# Changing a minibinder against a nucleotidyltransferase family protein

The target was a nucleotidyltransferase family protein: MKKSPLILIKPMYIDLSSLNYAFQTKPLLIGGMAMEYYGLRKSGADIDFVLTSADYVSLAKKHPDHLKDLYGDLGVCVGLFELWRTIMLFGYDFLADRALEEETYRVISLEKLLFLKTLGISVPKYEQDVRLLVQKIGDIQYGKDKQFGANHFVR

The starting design was a 64-residue minibinder: MDEYEKKFKEAEEKFYKDVEKLYDKMVAEGAEDFSEEDDKELKRIIKKFKKNLDAIKKKMLEEQ

In silico complex, binder last:
Amino acid sequence: MKKSPLILIKPMYIDLSSLNYAFQTKPLLIGGMAMEYYGLRKSGADIDFVLTSADYVSLAKKHPDHLKDLYGDLGVCVGLFELWRTIMLFGYDFLADRALEEETYRVISLEKLLFLKTLGISVPKYEQDVRLLVQKIGDIQYGKDKQFGANHFVR
Amino acid sequence: MDEYEKKFKEAEEKFYKDVEKLYDKMVAEGAEDFSEEDDKELKRIIKKFKKNLDAIKKKMLEEQ
């Protein structure tokens, strides 16, 4: 396992100001943008966040015509932002455990991202994402990737 | 429910134990990348993990 699996193409910046909303709790970045944050692959256009229930309710009130329900997962769509109360019925507190801190948002931990991607393996693309995540976690555990530190492997 | 959170964590622990065993084998052999045999084993480990998570989630949804 000596091949670097990671290409950190450049620092990510996500501008939340276009939402015109002051979050009570930093939203949690998930999905393809979180994959890109860890340098695992490029994301598609959508920017997925998980919100606390309090922030979800407030934002949903501002955008009553942009609500969605994906098998019980309630969301608000604002431009490219997809802002979820839950993903696969898991909420903010469960998913944000050991999240990385950025200035205006948090990033889901590699472990929780792997958790979500594993549940989603009905699509071949997500099977590949799981392989990328396992390789990243392993590389960090053996000290080959110092960028994100070993604390992300504490179980 | 906190009881299901514990069950999910237990499934994760089993998964990471299996992955650690595979990595230990690969490191001991001086492997630079996943061999075909190692890749098959990883796919088996991932399928087992998904099966365990699906079962826990199904029970969680049935009890709500």
């Amino acid at each position: 396992m000596k091949k670097s699996p990671l290409i950190l193409i450049k620092p990510m910046y996500i501008d939340l100001s276009s939402l015109n909303y002051a979050f009570q709790t930093k939203p949690l970045l998930i999905g393809g943008m979180a994959m890109e944050y860890y340098g695992l692959r490029k994301s598609g256009a959508d920017i997925d966040f998980v919100l606390t229930s309090a922030d979800y309710v407030s934002l949903a009130k501002k955008h009553p015509d942009h609500l969605k329900d994906l098998y019980g997962d309630l969301g608000v769509c604002v431009g490219l932002f997809e802002l979820w109360r839950t993903i696969m019925l898991f909420g903010y507190d469960f998913l944000a455990d050991r999240a990385l801190e950025e200035e205006t948002y948090r990033v889901i931990s590699l472990e929780k991202l792997l958790f979500l991607k594993t549940l989603g393996i009905s699509v071949p693309k997500y099977e590949q994402d799981v392989r990328l995540l396992v390789q990243k976690i392993g590389d960090i555990q053996y000290g080959k990737d110092k960028q994100f530190g070993a604390n992300h492997f504490v179980r | 429910m906190d009881e299901y959170e514990k069950k999910f964590k237990e499934a994760e622990e089993k998964f990471y134990k299996d992955v650690e065993k595979l990595y230990d084998k690969m490191v001991a052999e001086g492997a630079e990348d996943f061999s075909e045999e190692d890749d098959k084993e990883l796919k088996r480990i991932i399928k087992k993990f998904k099966k365990n998570l699906d079962a826990i989630k199904k029970k969680m949804l049935e009890e709500q």

Every structure and every shift in binding described here was predicted by computation, and none was checked by experiment.

1. If the binder took on D39T, its engagement with the target was predicted to stay about the same. D39, in the binder's second helix, had formed a salt bridge with the target's R131, which the neutral threonine only grazed. The bridge may have been dispensable, or offset by new contacts such as a salt bridge from binder E12 to target K112. The starting design remained the current lead.

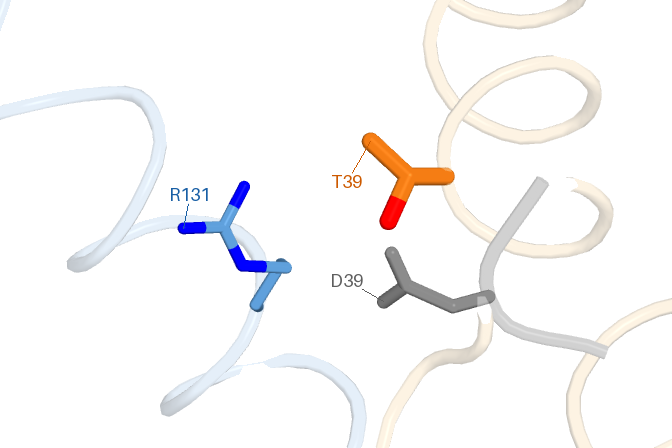
D39T beside the target's R131, with the old side chain in gray, the new one in orange and target residues in blue. Throughout, dashed lines are the polar contacts of just the one model drawn; the description keeps to bonds found in a majority of the models.

2. F34Y, in the loop between the binder's helices, disfavored binding in the prediction. The phenylalanine had brushed the target's R131, while the tyrosine brushed V134 instead, and binder K43 ended up near the like-charged R131. The added hydroxyl may have been a poor fit, though such faint contacts explained little.

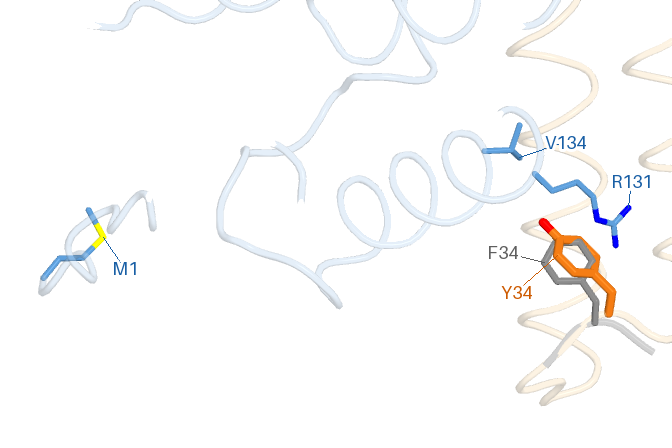
F34Y with the target's M1, R131 and V134.

3. Set against the current lead, the Y23I mutant was predicted to bind tighter. In the binder's first helix, Y23 had rested against the target's G138 and Y142. Isoleucine kept both and also reached V134 and I137, suggesting that this greasy patch suited a wholly nonpolar side chain. Nearby contacts shifted too, with binder E12 gaining a salt bridge to target K112. This mutant became the current lead.

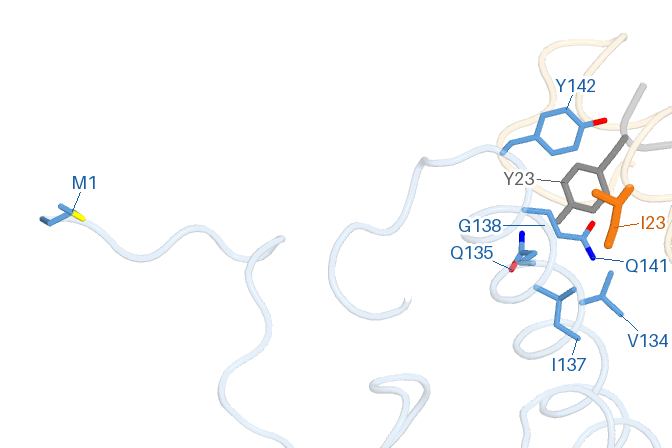
Y23I with the target's M1, V134, Q135, I137, G138, Q141 and Y142.

4. With E12Q, the binder's hold on the target was expected to be greatly impaired. E12, in the first helix, had lain against the target's F94 and F115 while pairing with K112. Glutamine kept only F115. Since the two side chains are nearly the same size, the missing negative charge was the likeliest cause.

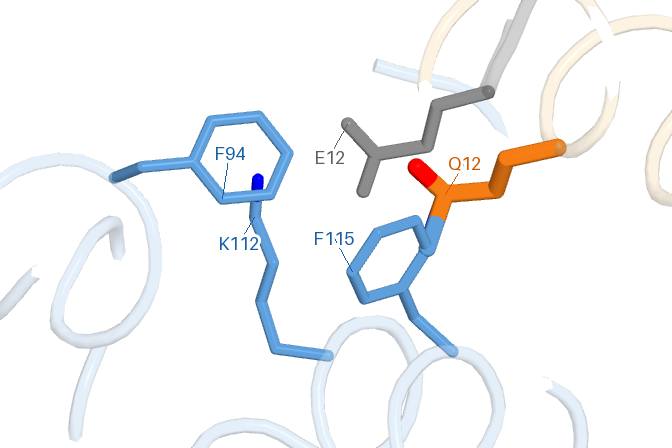
E12Q with the target's F94, K112 and F115.

5. F34L in the binder's loop strongly disfavored predicted binding. In the current lead, F34 was nestled against the target's R131, V134 and Q135, but leucine retained only R131. Being hydrophobic was apparently not enough here, perhaps because it took a broad, flat ring to cover that stretch of target helix.

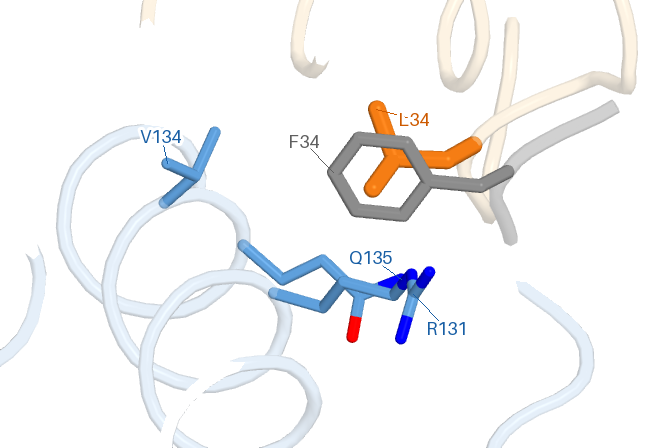
F34L with the target's R131, V134 and Q135.

6. The D24G mutant and the current lead were computed to bind about equally. D24, in the binder's first helix, had made a hydrogen bond to the target's Y142, and glycine left almost no contact there. That bond seemed to add little, as is common when water can serve as an alternative partner. The change was not kept.

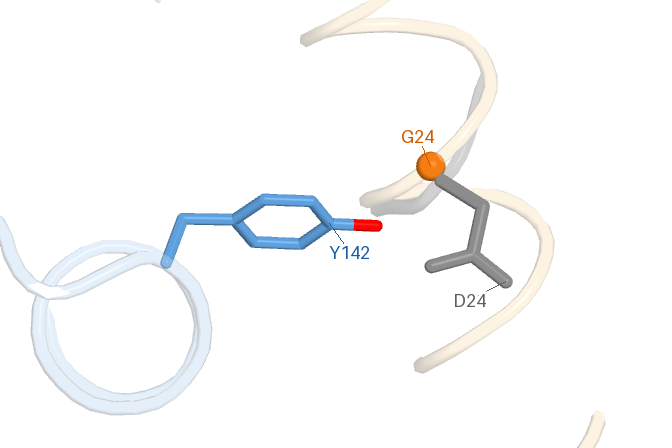
D24G beside the target's Y142.

7. If the binder carried F15L+F34E, its engagement was predicted to be severely impaired. In the first helix, position 15 lost the target's L114 but kept T118. In the loop, glutamate gave up the ring's contacts with target V134 and Q135 and scarcely met R131, despite their opposite charges. Binder E32 and D33 also lost their hydrogen bonds to target Q135. The loop looked the likelier culprit, though this mutant alone could not separate the changes.

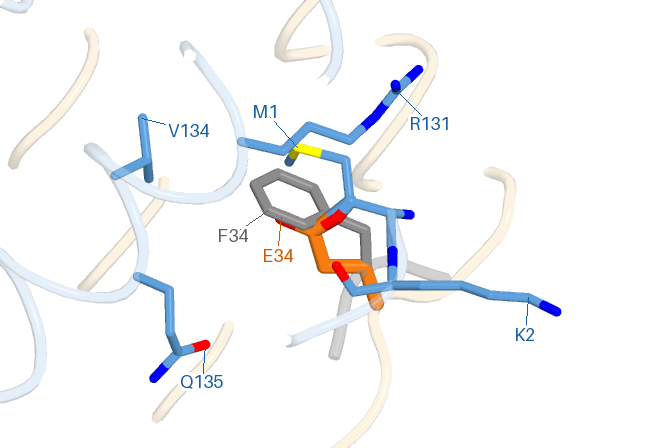
The F34E change with the target's M1, K2, R131, V134 and Q135.

8. F15L on its own had a roughly neutral influence on modelled binding, and was not carried forward. Leucine again held the target's T118 and let go of L114, so a smaller hydrophobic side chain seemed adequate. That pointed to F34E as the main source of the previous mutant's loss.

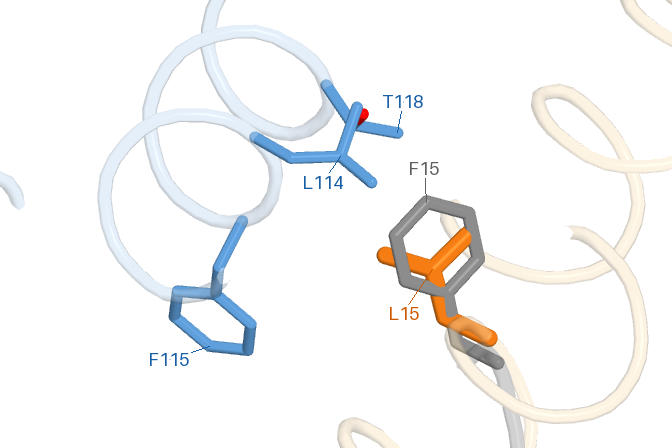
F15L with the target's L114, F115 and T118.

9. Compared with the current lead, the V19M mutant was predicted to bind more weakly. V19, in the binder's first helix, had sat against the target's L114 and V134. Methionine kept V134 but traded L114 for F153. The compact valine probably fitted between the two aliphatic residues better than a long, flexible chain could.

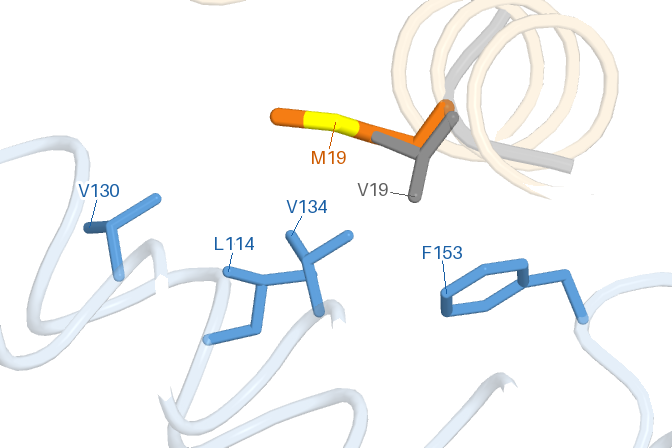
V19M with the target's L114, V130, V134 and F153.

10. Given E12P, the binder was expected to engage the target far less well. Proline still touched the target's F94 and F115, but the salt bridge to K112 was gone. Proline also tends to disrupt helices, which may have added to the cost. What it shared with glutamine was the loss of the charge pair.

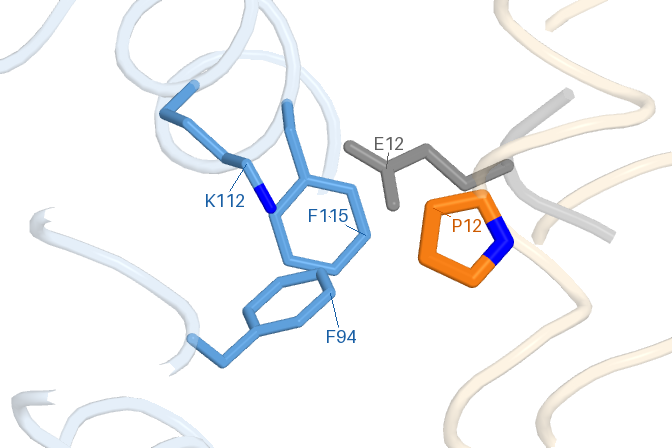
E12P with the target's F94, K112 and F115.

11. I23F had little net influence on predicted binding, so isoleucine stayed. The ring kept the target's V134, G138 and Y142 and exchanged I137 for F153. The binder shifted its position, and its F8 and Y16 gained nonpolar contacts while its F15 and V19 lost some. Evidently a ring could be accommodated, hinting that the original tyrosine's drawback was its hydroxyl more than its bulk.

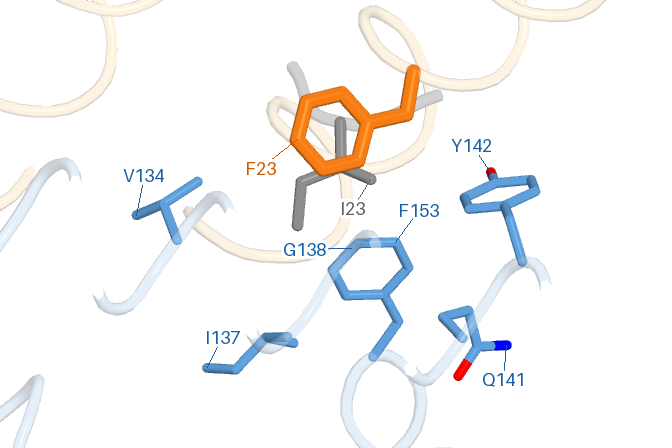
I23F with the target's V134, I137, G138, Q141, Y142 and F153.

12. Next to the current lead, the F15T+V27L mutant was computed to bind more weakly. Threonine made no lasting contact where F15 had covered the target's L114 and T118. Leucine at 27, late in the binder's first helix, leaned on target Y142 just as valine had. The lost hydrophobic cover at 15 was a plausible cause, but neither change was tested alone.

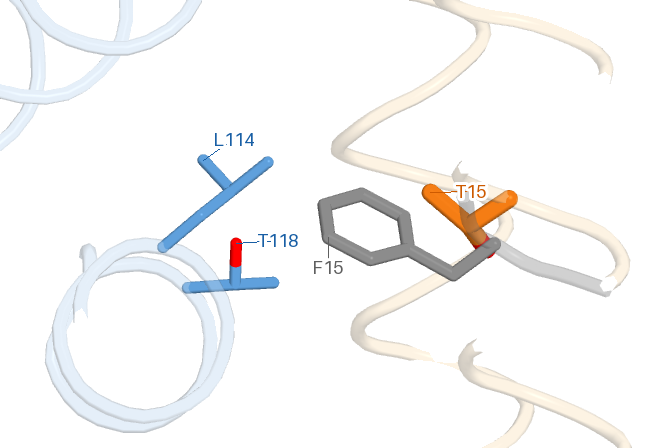
The F15T change with the target's L114 and T118.

13. If the binder took on L42T, its engagement was predicted to fall sharply. L42, in the second helix, had pressed against the target's V130, which threonine hardly reached. The shorter, more polar side chain probably left a gap in the hydrophobic contact, and threonine is also less comfortable in a helix.

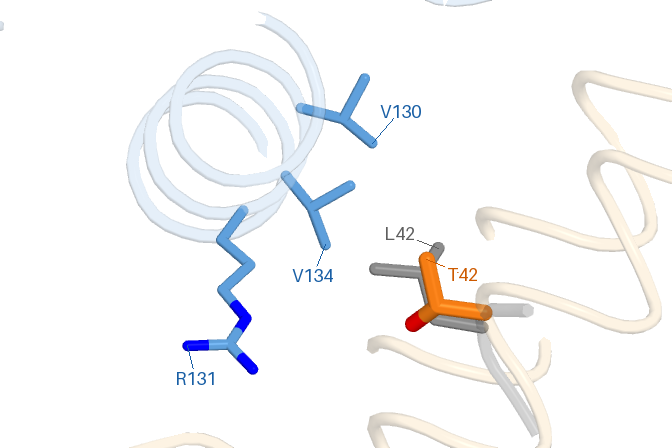
L42T with the target's V130, R131 and V134.

14. F49Q, further along the binder's second helix, strongly disfavored computed binding. F49 had covered the target's F115, T118 and L119, whereas glutamine only skimmed F115. A polar amide was presumably a poor partner for this largely nonpolar surface.

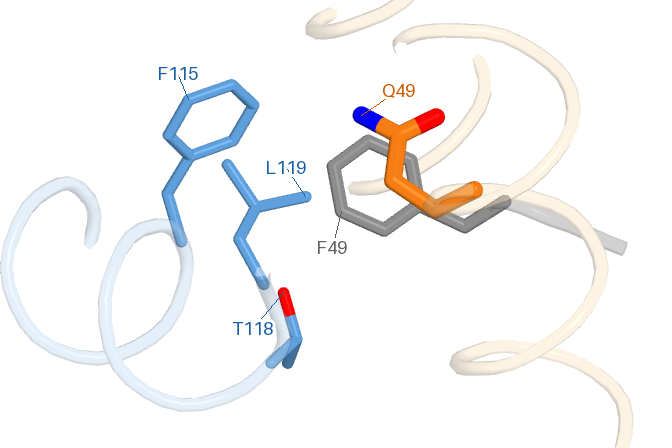
F49Q with the target's F115, T118 and L119.

15. Against the current lead, the V27H mutant was predicted to bind tighter. Histidine preserved valine's contact with the target's Y142 and added a hydrogen bond to K144, in a target loop. Binder D24 also gained a hydrogen bond to target Q141. A ring with polar atoms may have suited a spot that offered both aromatic and polar partners. This mutant became the current lead.

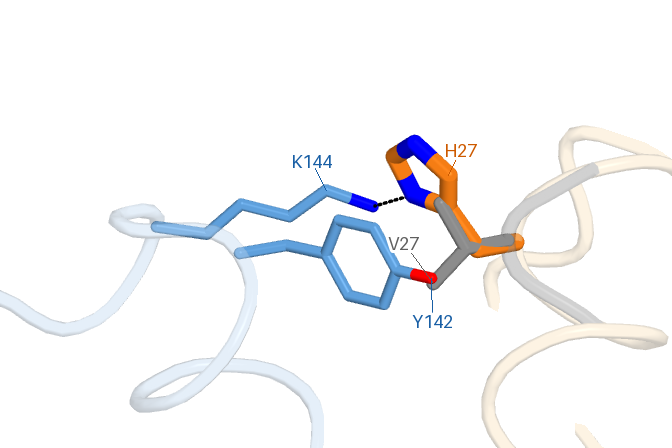
V27H with the target's Y142 and K144.

16. With I23K+K43E, the binder's engagement was expected to be drastically impaired. The mutant could not be placed reliably on the target, so its contacts were unknown. Beforehand, I23 had lain among the target's V134, I137, G138 and Y142, and K43, in the binder's second helix, had been near the like-charged target R131. Pushing a charge into the hydrophobic patch was a likely problem, but the two changes were never separated.

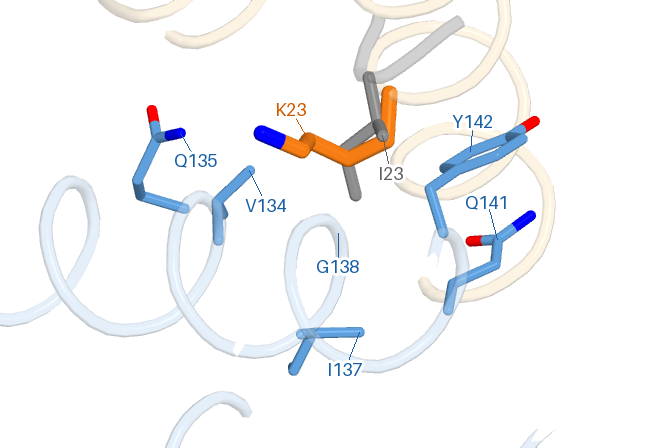
The I23K change with the target's V134, Q135, I137, G138, Q141 and Y142.

17. Y16Q, in the binder's first helix, was about neutral for predicted binding and was not kept. Tyrosine had rested on the target's E111 and hydrogen-bonded to its backbone, while glutamine kept the contact without the bond. The bond from binder H27 to target K144 also disappeared. Neither appeared essential, so histidine's advantage may not have depended on K144 alone.

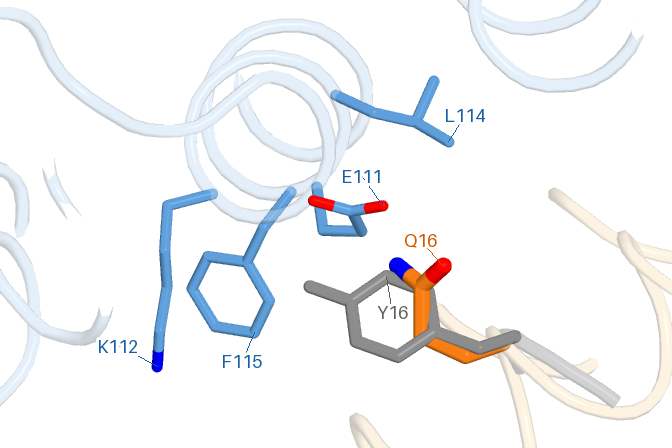
Y16Q with the target's E111, K112, L114 and F115.

18. The D54A mutant was modelled to bind about as well as the current lead, which stayed in place. Neither side chain at this second-helix position made lasting contact with the target. A salt bridge from binder K43 to target E127 appeared, with no evident benefit.

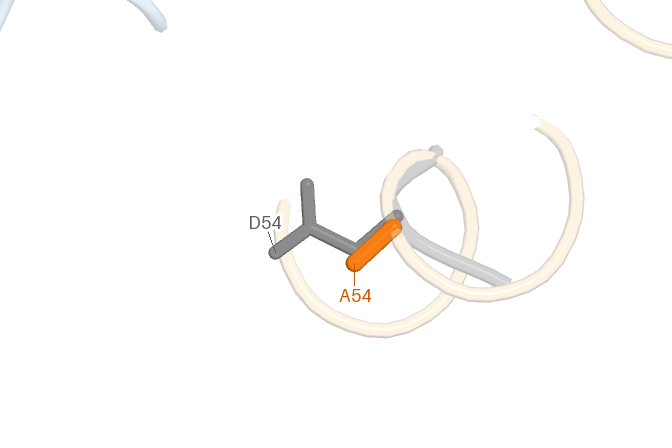
D54A, with no target residue close enough to be drawn.

19. If the binder took on F49L+K50H, its engagement was predicted to be enhanced. Leucine at 49 kept the target's F115 and T118 but released L119. Position 50 had touched target I121 as lysine, and as histidine it settled against L119 and hydrogen-bonded to the backbone of T118. Elsewhere, binder F15 gained target F115 and binder K43 paired with target E127, while H27 lost its bond to K144. The new residues may have shared this surface more effectively, though neither could be credited alone. Both were kept.

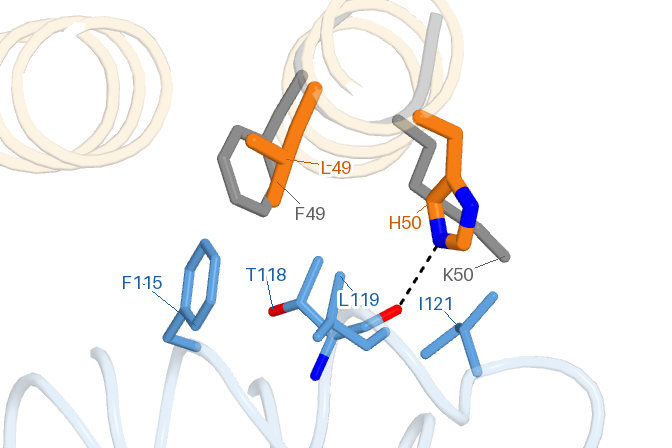
F49L+K50H with the target's F115, T118, L119 and I121.

The best design overall carried Y23I+V27H+F49L+K50H. It had a confidently modelled interface and was predicted to bind far better than the starting design.

Its sequence was: MDEYEKKFKEAEEKFYKDVEKLIDKMHAEGAEDFSEEDDKELKRIIKKLHKNLDAIKKKMLEEQ

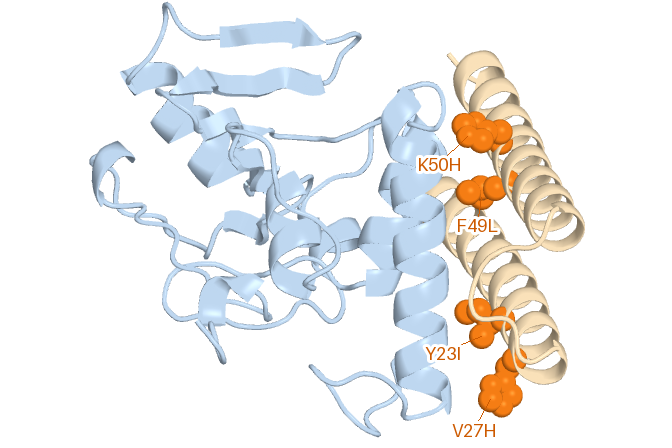
The whole final complex, with the target in pale blue, the binder in pale orange and the side chains that differ from the start as orange spheres.

For this target, the predictions favored hydrophobic cover along its helices. That meant isoleucine or phenylalanine at binder position 23 against the target's V134, G138 and Y142, a compact valine at 19 against L114 and V134, and leucine at 42 against V130. Phenylalanine or leucine served at 15 near the target's T118, and at 49 against F115 and T118, with leucine at 49 tested only alongside H50. In the binder's loop, phenylalanine at 34, lying over the target's R131, V134 and Q135, outperformed every replacement.

Among polar residues, the predictions favored glutamate at binder position 12 opposite the target's K112, histidine at 27 beside Y142 and, as part of a pair, histidine at 50 by the backbone of T118. Binder positions 16, 24, 39 and 54 each tolerated the change tried. The predictions argued against removing the charge at 12, replacing the phenylalanine at 34, lengthening 19 to methionine, or putting polar side chains at 42 and 49. With less certainty, since those changes came in pairs, they also argued against threonine at 15 and lysine at 23.